# Substitutions in a nanobody against an isoprenoid biosynthesis enzyme

The target is 4-hydroxy-3-methylbut-2-en-1-yl diphosphate synthase from Streptomyces, possibly just one domain of it.

Target sequence: MDVYKLAEEVTAGLTGMEVPLRVAVMGCVVNGPGEAREADLGVASGNGKGQIFVKGEVIKTVPESKIVETLIEEAMKLAEQMEADGVASGEPATGTPTVTVS

Starting nanobody (VHH): QVQLQESGGGLVQAGGSLRLSCAASGHTLSIKIMGWFRQAPGKEREFVGAIKLYGDKTSYADSVKDRFTISRDNAKNTVYLEMNNLKPEDTAVYYCAASNGAYRVSGFRENIDYWGQGTQVTVSS

The predicted pose of the binder on its target:
Amino acid sequence: MDVYKLAEEVTAGLTGMEVPLRVAVMGCVVNGPGEAREADLGVASGNGKGQIFVKGEVIKTVPESKIVETLIEEAMKLAEQMEADGVASGEPATGTPTVTVS
Amino acid sequence: QVQLQESGGGLVQAGGSLRLSCAASGHTLSIKIMGWFRQAPGKEREFVGAIKLYGDKTSYADSVKDRFTISRDNAKNTVYLEMNNLKPEDTAVYYCAASNGAYRVSGFRENIDYWGQGTQVTVSS
């Protein structure tokens, strides 16, 4: 698994989103799920699979081929929630997603 | 760049059905919503419906709700418009549309970056 290619694909899929999501992409050899807990959304990739984390909790494990699709889907859900929260509070979130590799 | 190619238009009797296809090619990874618009002679182009490509949420204009269904096949980079119980009022050129990066239906409808060439649908009474 090329974690840098995965991060590039995730970054491309997040293009155009106007929410400050912190997204962590981690290789199984270098890092474990703990670092994904400090991001809004992330994946720990290894052994042909990815563990998807949202706000520090594993929500599902998917095949490697579904990692990018799943992350973008979850990012869109989080963006909808953040927009709803911003409307309710009158302080909409600003910024764009960031993707980190570890 | 993204290219969109519609197919499946034609002549159909009222009450009939048609399925339109739109194949996307090029740099499509940032495309998160695709949709359909239509333009009848002498009228402005109007929104028909859209689908979020991640999660399968759909949105439809009131005039076609319950008659039209949008679906997707991400492996083929294709979206479909299944039109049922067609009426003469549905006669129009149907356009596939995509936006670079839009992830909300409102943002999509306001910022279309790519259009197909259109496919004619004619519904006879």
């Amino acid at each position: 698994m090329d974690v840098y290619k995965l991060a590039e694909e995730v970054t491309a899929g997040l293009t155009g989103m106007e929410v400050p999501l912190r997204v962590a992409v981690m290789g199984c050899v270098v890092n474990g799920p703990g670092e994904a807990r400090e991001a809004d959304l992330g994946v720990a990739s290894g052994n042909g699979k990815g563990q998807i984390f949202v706000k520090g909790e594993v929500i599902k494990t998917v095949p490697e081929s579904k990692i990018v699709e799943t992350l973008i889907e979850e990012a869109m859900k989080l963006a909808e929630q953040m927009e709803a929260d911003g409307v309710a509070s009158g302080e909409p979130a600003t910024g764009t997603p960031t993707v980190t590799v570890s | 760049q993204v290219q969109l190619q519609e197919s499946g238009g034609g002549l159909v009797q009222a009450g009939g059905s048609l399925r339109l296809s739109c194949a996307a090619s090029g740099h499509t990874l940032s495309i998160k919503i695709m949709g359909w618009f239509r333009q009848a002679p002498g009228k402005e182009r109007e929104f028909v419906g859209a689908i979020k490509l991640y999660g399968d949420k759909t949105s439809y204009a009131d005039s076609v709700k319950d008659r039209f269904t949008i679906s997707r096949d991400n492996a083929k980079n294709t979206v479909y418009l299944e039109m049922n119980n067609l009426k003469p009022e549905d006669t129009a050129v149907y356009y596939c549309a995509a936006s670079n990066g839009a992830y909300r239906v409102s943002g999509f409808r306001e910022n279309i970056d790519y259009w197909g060439q259109g496919t004619q649908v004619t519904v006879s009474s």

Numbering is sequential along each chain, not by an antibody scheme. The target site comprises helical residues E9 and A12 to L14, loop residues T15 to M17 and V19, and a helical face from V68 to E83, where glutamates flank the nonpolar I72, M76 and A79.

All structures and binding effects here are computational predictions, not measurements. Every substitution is in the binder, and each variant is built on and compared with the incumbent, the best design so far.

## 1. S30R

With S30R in CDR1, the modelled interface deteriorates. The serine rests against target T15, whereas the arginine variant cannot be placed reliably on the target. A long, charged side chain may be hard to fit beside this loop.

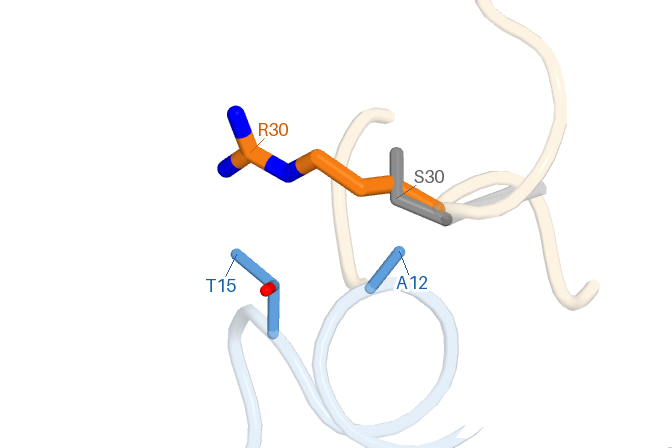
S30R near target A12 and T15, with the old side chain gray, the new one orange and target residues blue. Each close-up shows one of several predicted models, with close polar atoms joined by dashes; only those that persist from model to model count as bonds in the text.

## 2. R104W

R104W in CDR3 leaves the modelled interface essentially unchanged. Arginine forms salt bridges with target E18 and E83, while tryptophan only grazes E80. Binder A102 gains target M17, Y103 trades target M17 and M76 for V19 and E83, and S30 leaves target T15. The new packing may offset the lost charge pairs, but the incumbent stays.

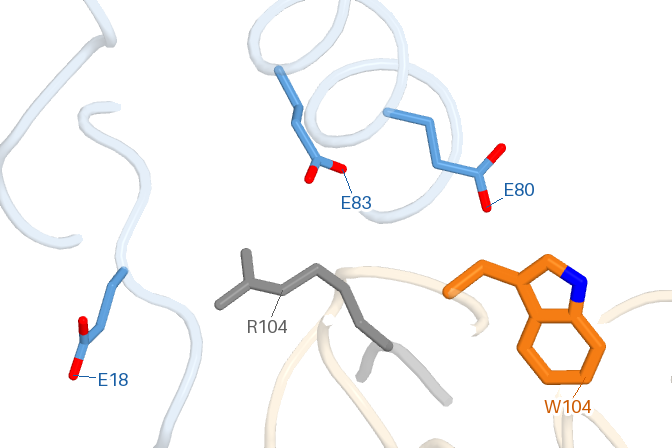
R104W with target E18, E80 and E83.

## 3. Y54K

The modelled interface deteriorates sharply with Y54K in CDR2. Tyrosine lies across target E69, I72, E73 and M76, and with lysine no dependable pose emerges. Although the glutamates might seem to invite a positive charge, a flexible chain probably cannot replace a flat ring over I72 and M76.

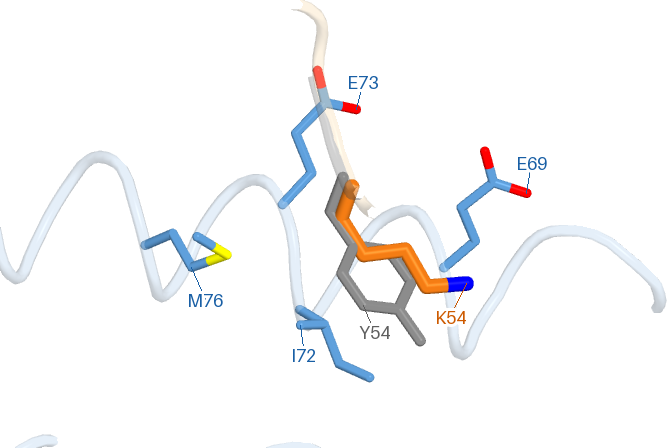
Y54K laid onto the earlier design's pose, with target E69, I72, E73 and M76.

## 4. K32S

K32S in CDR1 causes a large deterioration of the modelled interface. Lysine hydrogen-bonds to the backbone of target G13 and T15 and packs against L14, M17 and M76, a job suited to its polar tip and hydrocarbon stem. Serine is presumably too short for this, and the variant's placement is uncertain.

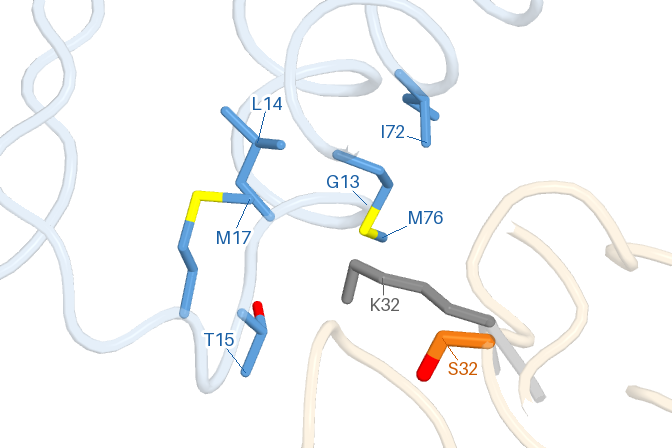
K32S with target G13, L14, T15, M17, I72 and M76.

## 5. N100Q

With N100Q in CDR3, the modelled interface improves, making this the new incumbent. Asparagine has no stable target contact, and glutamine, one methylene longer, just brushes target T15 and G16. Binder Y103 now packs against target E80 and E83, and R104 against E80, so the benefit may come from how the loop settles.

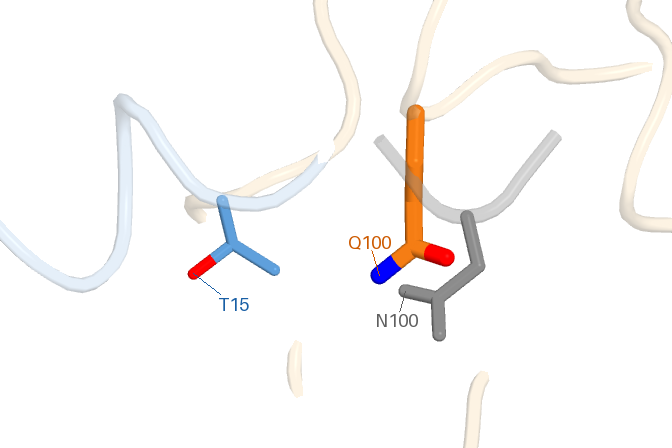
N100Q beside target T15.

## 6. Y103R

Y103R in CDR3 makes the modelled interface deteriorate. Tyrosine covers target M76, A79, E80 and E83 and hydrogen-bonds to E83. Arginine forms a salt bridge with E83 but otherwise packs only against A79, while binder K32 exchanges target L14 for I72. The charge pair apparently does not repay the ring's lost coverage.

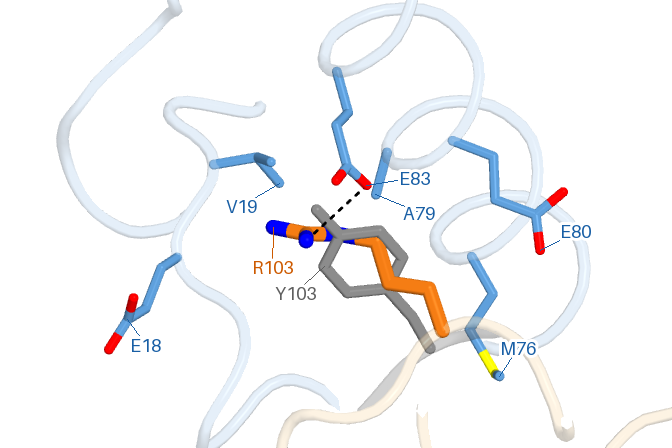
Y103R with target E18, V19, M76, A79, E80 and E83.

## 7. Y54K

Y54K returns, now alongside Q100, and again the modelled interface deteriorates severely. The ring over target E69, I72, E73 and M76 is gone, and no reliable pose is found. The altered CDR3 does not rescue this CDR2 substitution.

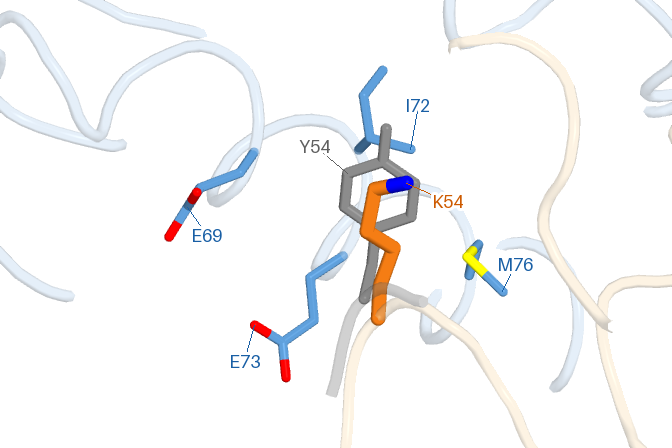
Y54K with target E69, I72, E73 and M76.

## 8. K57W

The modelled interface holds about level with K57W in CDR2. Neither side chain keeps a persistent contact with the target, so the added aromatic surface seems to have nothing to cover. The incumbent retains lysine.

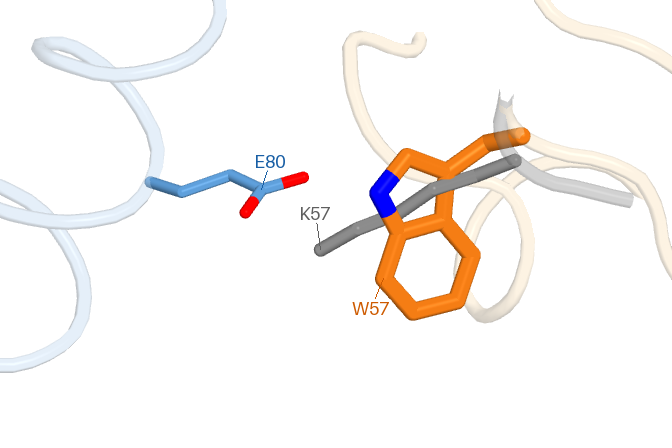
K57W and target E80.

## 9. L29I

L29I in CDR1 improves the modelled interface and is carried forward. Leucine packs against target E9 and A12, and isoleucine keeps both while adding G13. The isomers differ only in where they branch. Branching nearer the backbone may fit better against the shallow helical surface left by alanine and glycine.

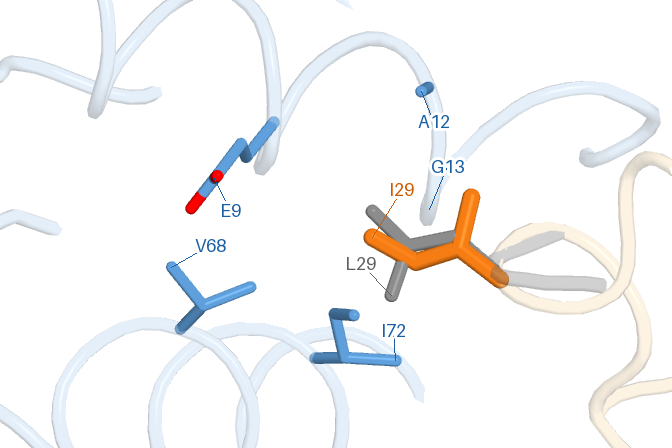
L29I with target E9, A12, G13, V68 and I72.

## 10. Y54W

Under Y54W, the modelled interface deteriorates greatly. Tryptophan touches the same target residues as tyrosine, E69, I72, E73 and M76, so the contacts do not explain the loss. Ring shape or the missing hydroxyl could matter, but aromatic character alone appears insufficient.

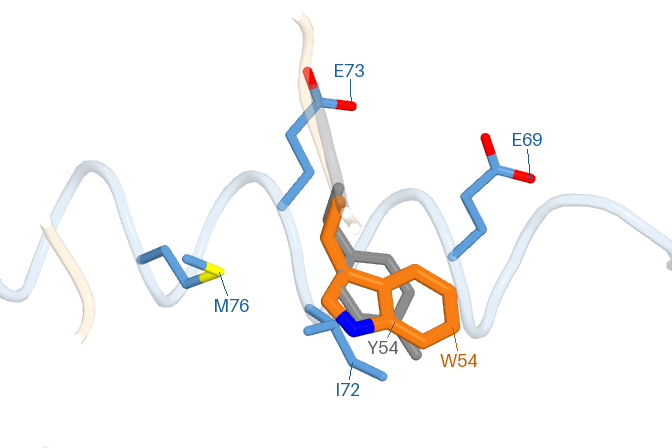
Y54W with target E69, I72, E73 and M76.

## 11. G101I

G101I in CDR3 brings a deterioration of the modelled interface. Glycine lightly touches target G16 and M17, isoleucine only G16, and binder S30 loses its packing with target T15. The bulky, branched side chain adds no contact and may restrict the shape of CDR3.

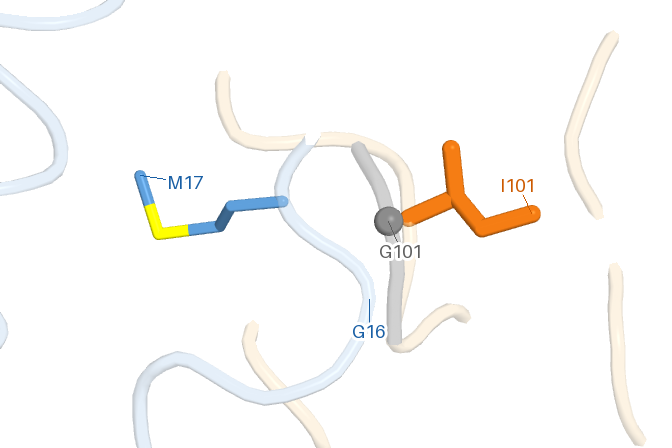
G101I near target G16 and M17.

## 12. G101S+D113N

The modelled interface improves with G101S+D113N, both in CDR3, and the pair enters the incumbent. Serine skims target G16 and M17 as glycine does, and position 113 has no lasting target contact before or after. Binder H27 gains target A12, while S30 loses packing with target T15. Serine might steady the loop, and removing a negative charge might suit this acidic target, but neither substitution can be credited alone.

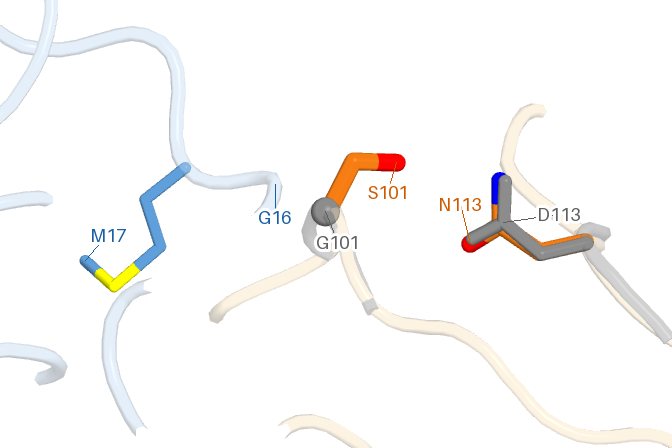
G101S+D113N, with target G16 and M17.

## 13. I29L

Restoring leucine with I29L makes the modelled interface deteriorate. The side chain keeps target E9 and A12 but gives up G13, and binder H27 comes away from target A12. This mirrors variant 9 and supports a preference for isoleucine's shape.

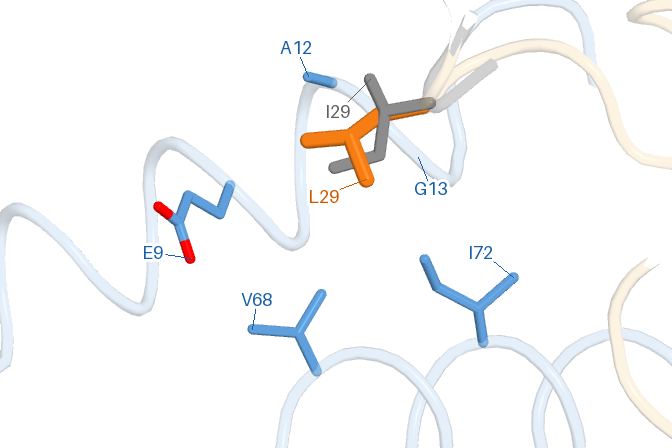
I29L with target E9, A12, G13, V68 and I72.

## 14. Y54R+R104I

With Y54R+R104I, the modelled interface deteriorates dramatically. The nanobody adopts a different pose. Position 54 leaves target E69, I72, E73 and M76 and merely grazes V87. Position 104 loses its packing with target E80 and its salt bridge with E83, and only brushes T15 and G16. The two effects cannot be separated, though the earlier variants make losing Y54 the likelier cause.

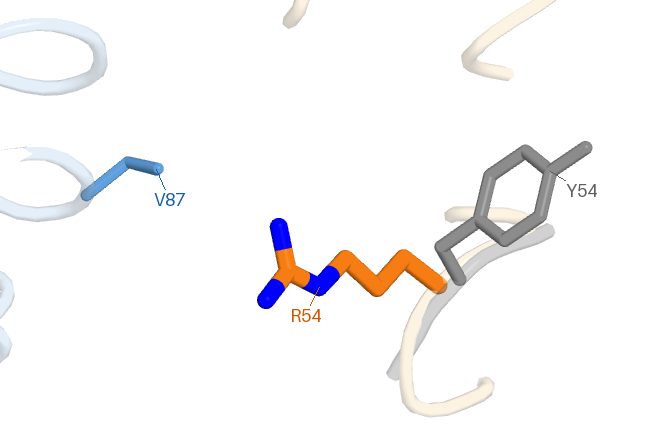
Y54R with target V87, the old binder laid onto the new pose.

## 15. Y54D+A102G

Y54D+A102G produces a steep deterioration of the modelled interface, and no trustworthy pose results. Aspartate would replace the ring with a short, negative side chain near target E69 and E73, inviting repulsion. In CDR3, glycine removes the methyl group of an alanine that barely reaches target M76 and may loosen the loop. Either could contribute.

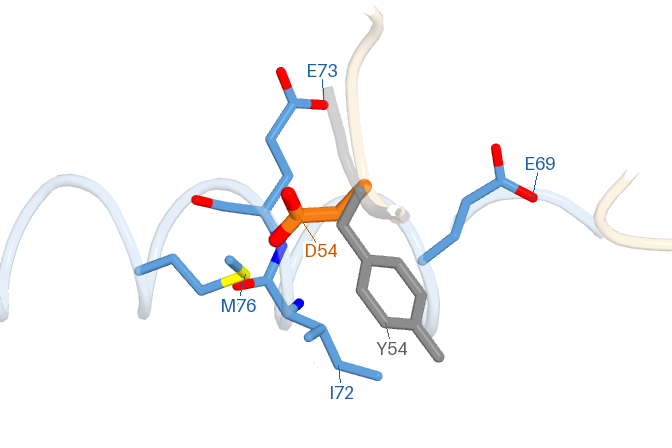
Y54D laid onto the earlier design's pose, with target E69, I72, E73 and M76.

## 16. K32L+Y54R

The modelled interface deteriorates with K32L+Y54R. Leucine keeps target M17 and M76 but loses L14, and its side chain cannot make lysine's hydrogen bonds to the G13 and T15 backbone. Arginine stays on target E69, I72 and E73 but misses M76. Binder H27 also loses target A12, and I29 loses target G13. Both substitutions shed contacts, so the cost cannot be assigned to one.

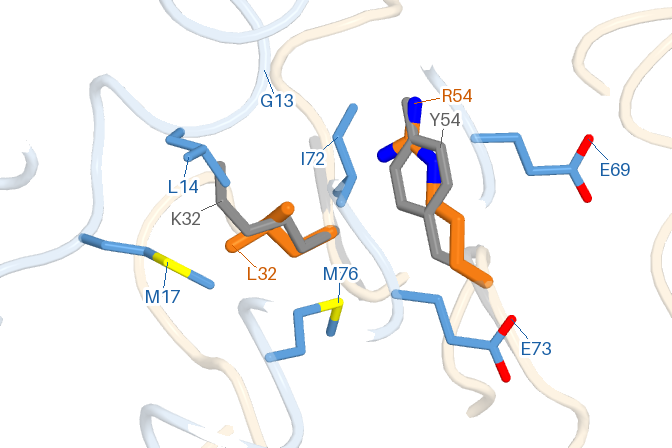
K32L+Y54R with target G13, L14, M17, E69, I72, E73 and M76.

## 17. Y54F+S101N

After Y54F+S101N, the modelled interface deteriorates heavily. Phenylalanine preserves tyrosine's packing on target E69, I72, E73 and M76, while asparagine grazes target G16 and E18 instead of G16 and M17. Binder Y103 gains a hydrogen bond to the target E18 backbone but leaves M76 and E80, and binder K32 loses target L14. The missing hydroxyl, a disturbed CDR3 or both may be responsible.

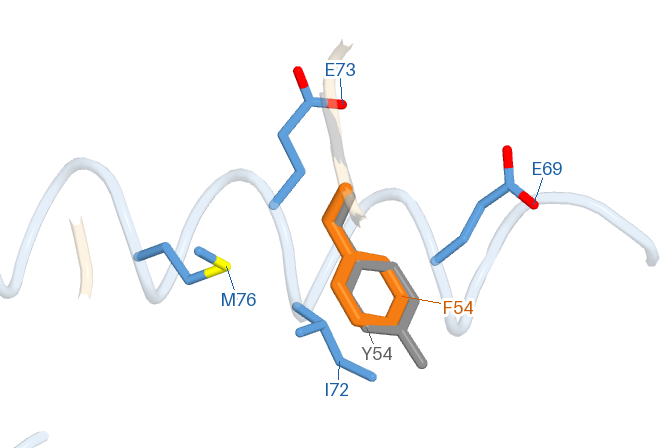
Y54F with target E69, I72, E73 and M76.

## 18. S30Y

S30Y leads to a major deterioration of the modelled interface. Serine sits lightly against target A12, G13 and T15, whereas tyrosine hydrogen-bonds to the E9 backbone and packs against A12, G13 and I72. The pose shifts, however: binder I29 trades target E9 and A12 for V68, H27 loses target A12, and Y103 picks up target G16. The ring seems to win its contacts by displacing its neighbours.

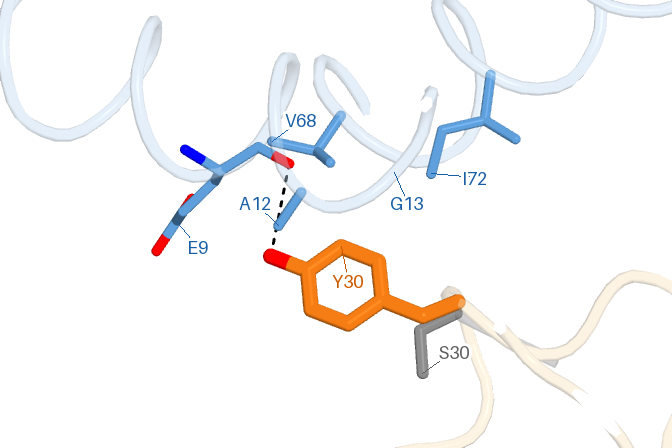
S30Y with target E9, A12, G13, V68 and I72, the old binder laid onto the new pose.

## 19. Y103R

When Y103R is made in the present incumbent, the modelled interface deteriorates sharply. Tyrosine now spans target M17, V19, M76, A79, E80 and E83, with a hydrogen bond to E83. Arginine packs only against A79 and E83, without a salt bridge, and binder I29 loses target E9. The loss may exceed that of variant 6 because the ring has more to give up and no charge pair compensates.

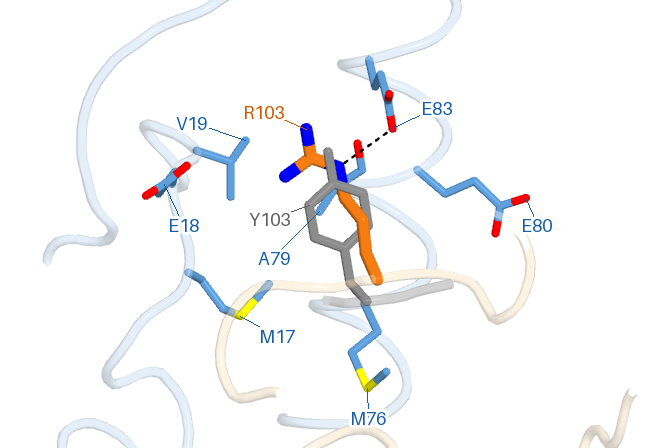
Y103R with target M17, E18, V19, M76, A79, E80 and E83.

## The resulting design

The best design overall is variant 12, carrying L29I+N100Q+G101S+D113N. Its modelled interface is greatly improved over the start and is predicted with confidence.

Final sequence: QVQLQESGGGLVQAGGSLRLSCAASGHTISIKIMGWFRQAPGKEREFVGAIKLYGDKTSYADSVKDRFTISRDNAKNTVYLEMNNLKPEDTAVYYCAASQSAYRVSGFRENINYWGQGTQVTVSS

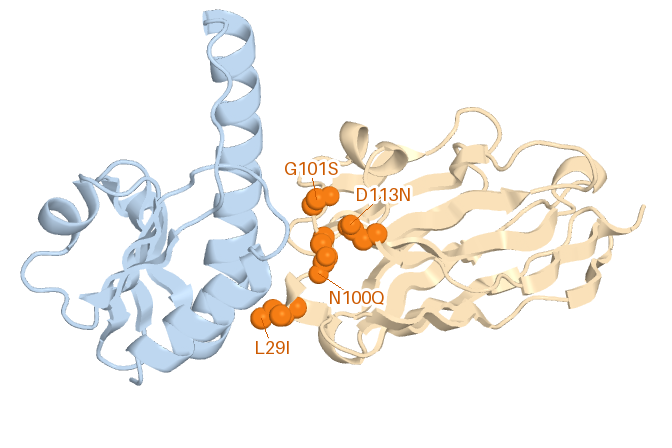
The whole final complex, with the target pale blue, the binder pale orange and side chains that differ from the start as orange spheres.

## What this target wants

The predictions favor three binder residues as the core of the interface. K32 supplies a long stem against target L14, M17 and M76, and hydrogen bonds to the G13 and T15 backbone. Y54 lays its ring across target E69, I72, E73 and M76, and every variant replacing it fares worse, even with another aromatic. Y103 links target M17 and V19 to the helix from M76 to E83 and hydrogen-bonds to E83. All three meet target M76, as does binder K52.

Around this core, the predictions favor isoleucine at binder position 29 against target E9, A12 and G13, a small residue at 30, and glutamine at 100. Serine at 101 and asparagine at 113 are favored as a pair. Binder R104 forms a salt bridge with target E83, though tryptophan does about as well there in the starting design, and position 57 is indifferent between lysine and tryptophan.

The changes to avoid are bulk at binder positions 30 and 101, shortening K32, and exchanging either interface tyrosine for a charged residue. Despite the target's many glutamates, the predictions favor well-fitted packing over added positive charge.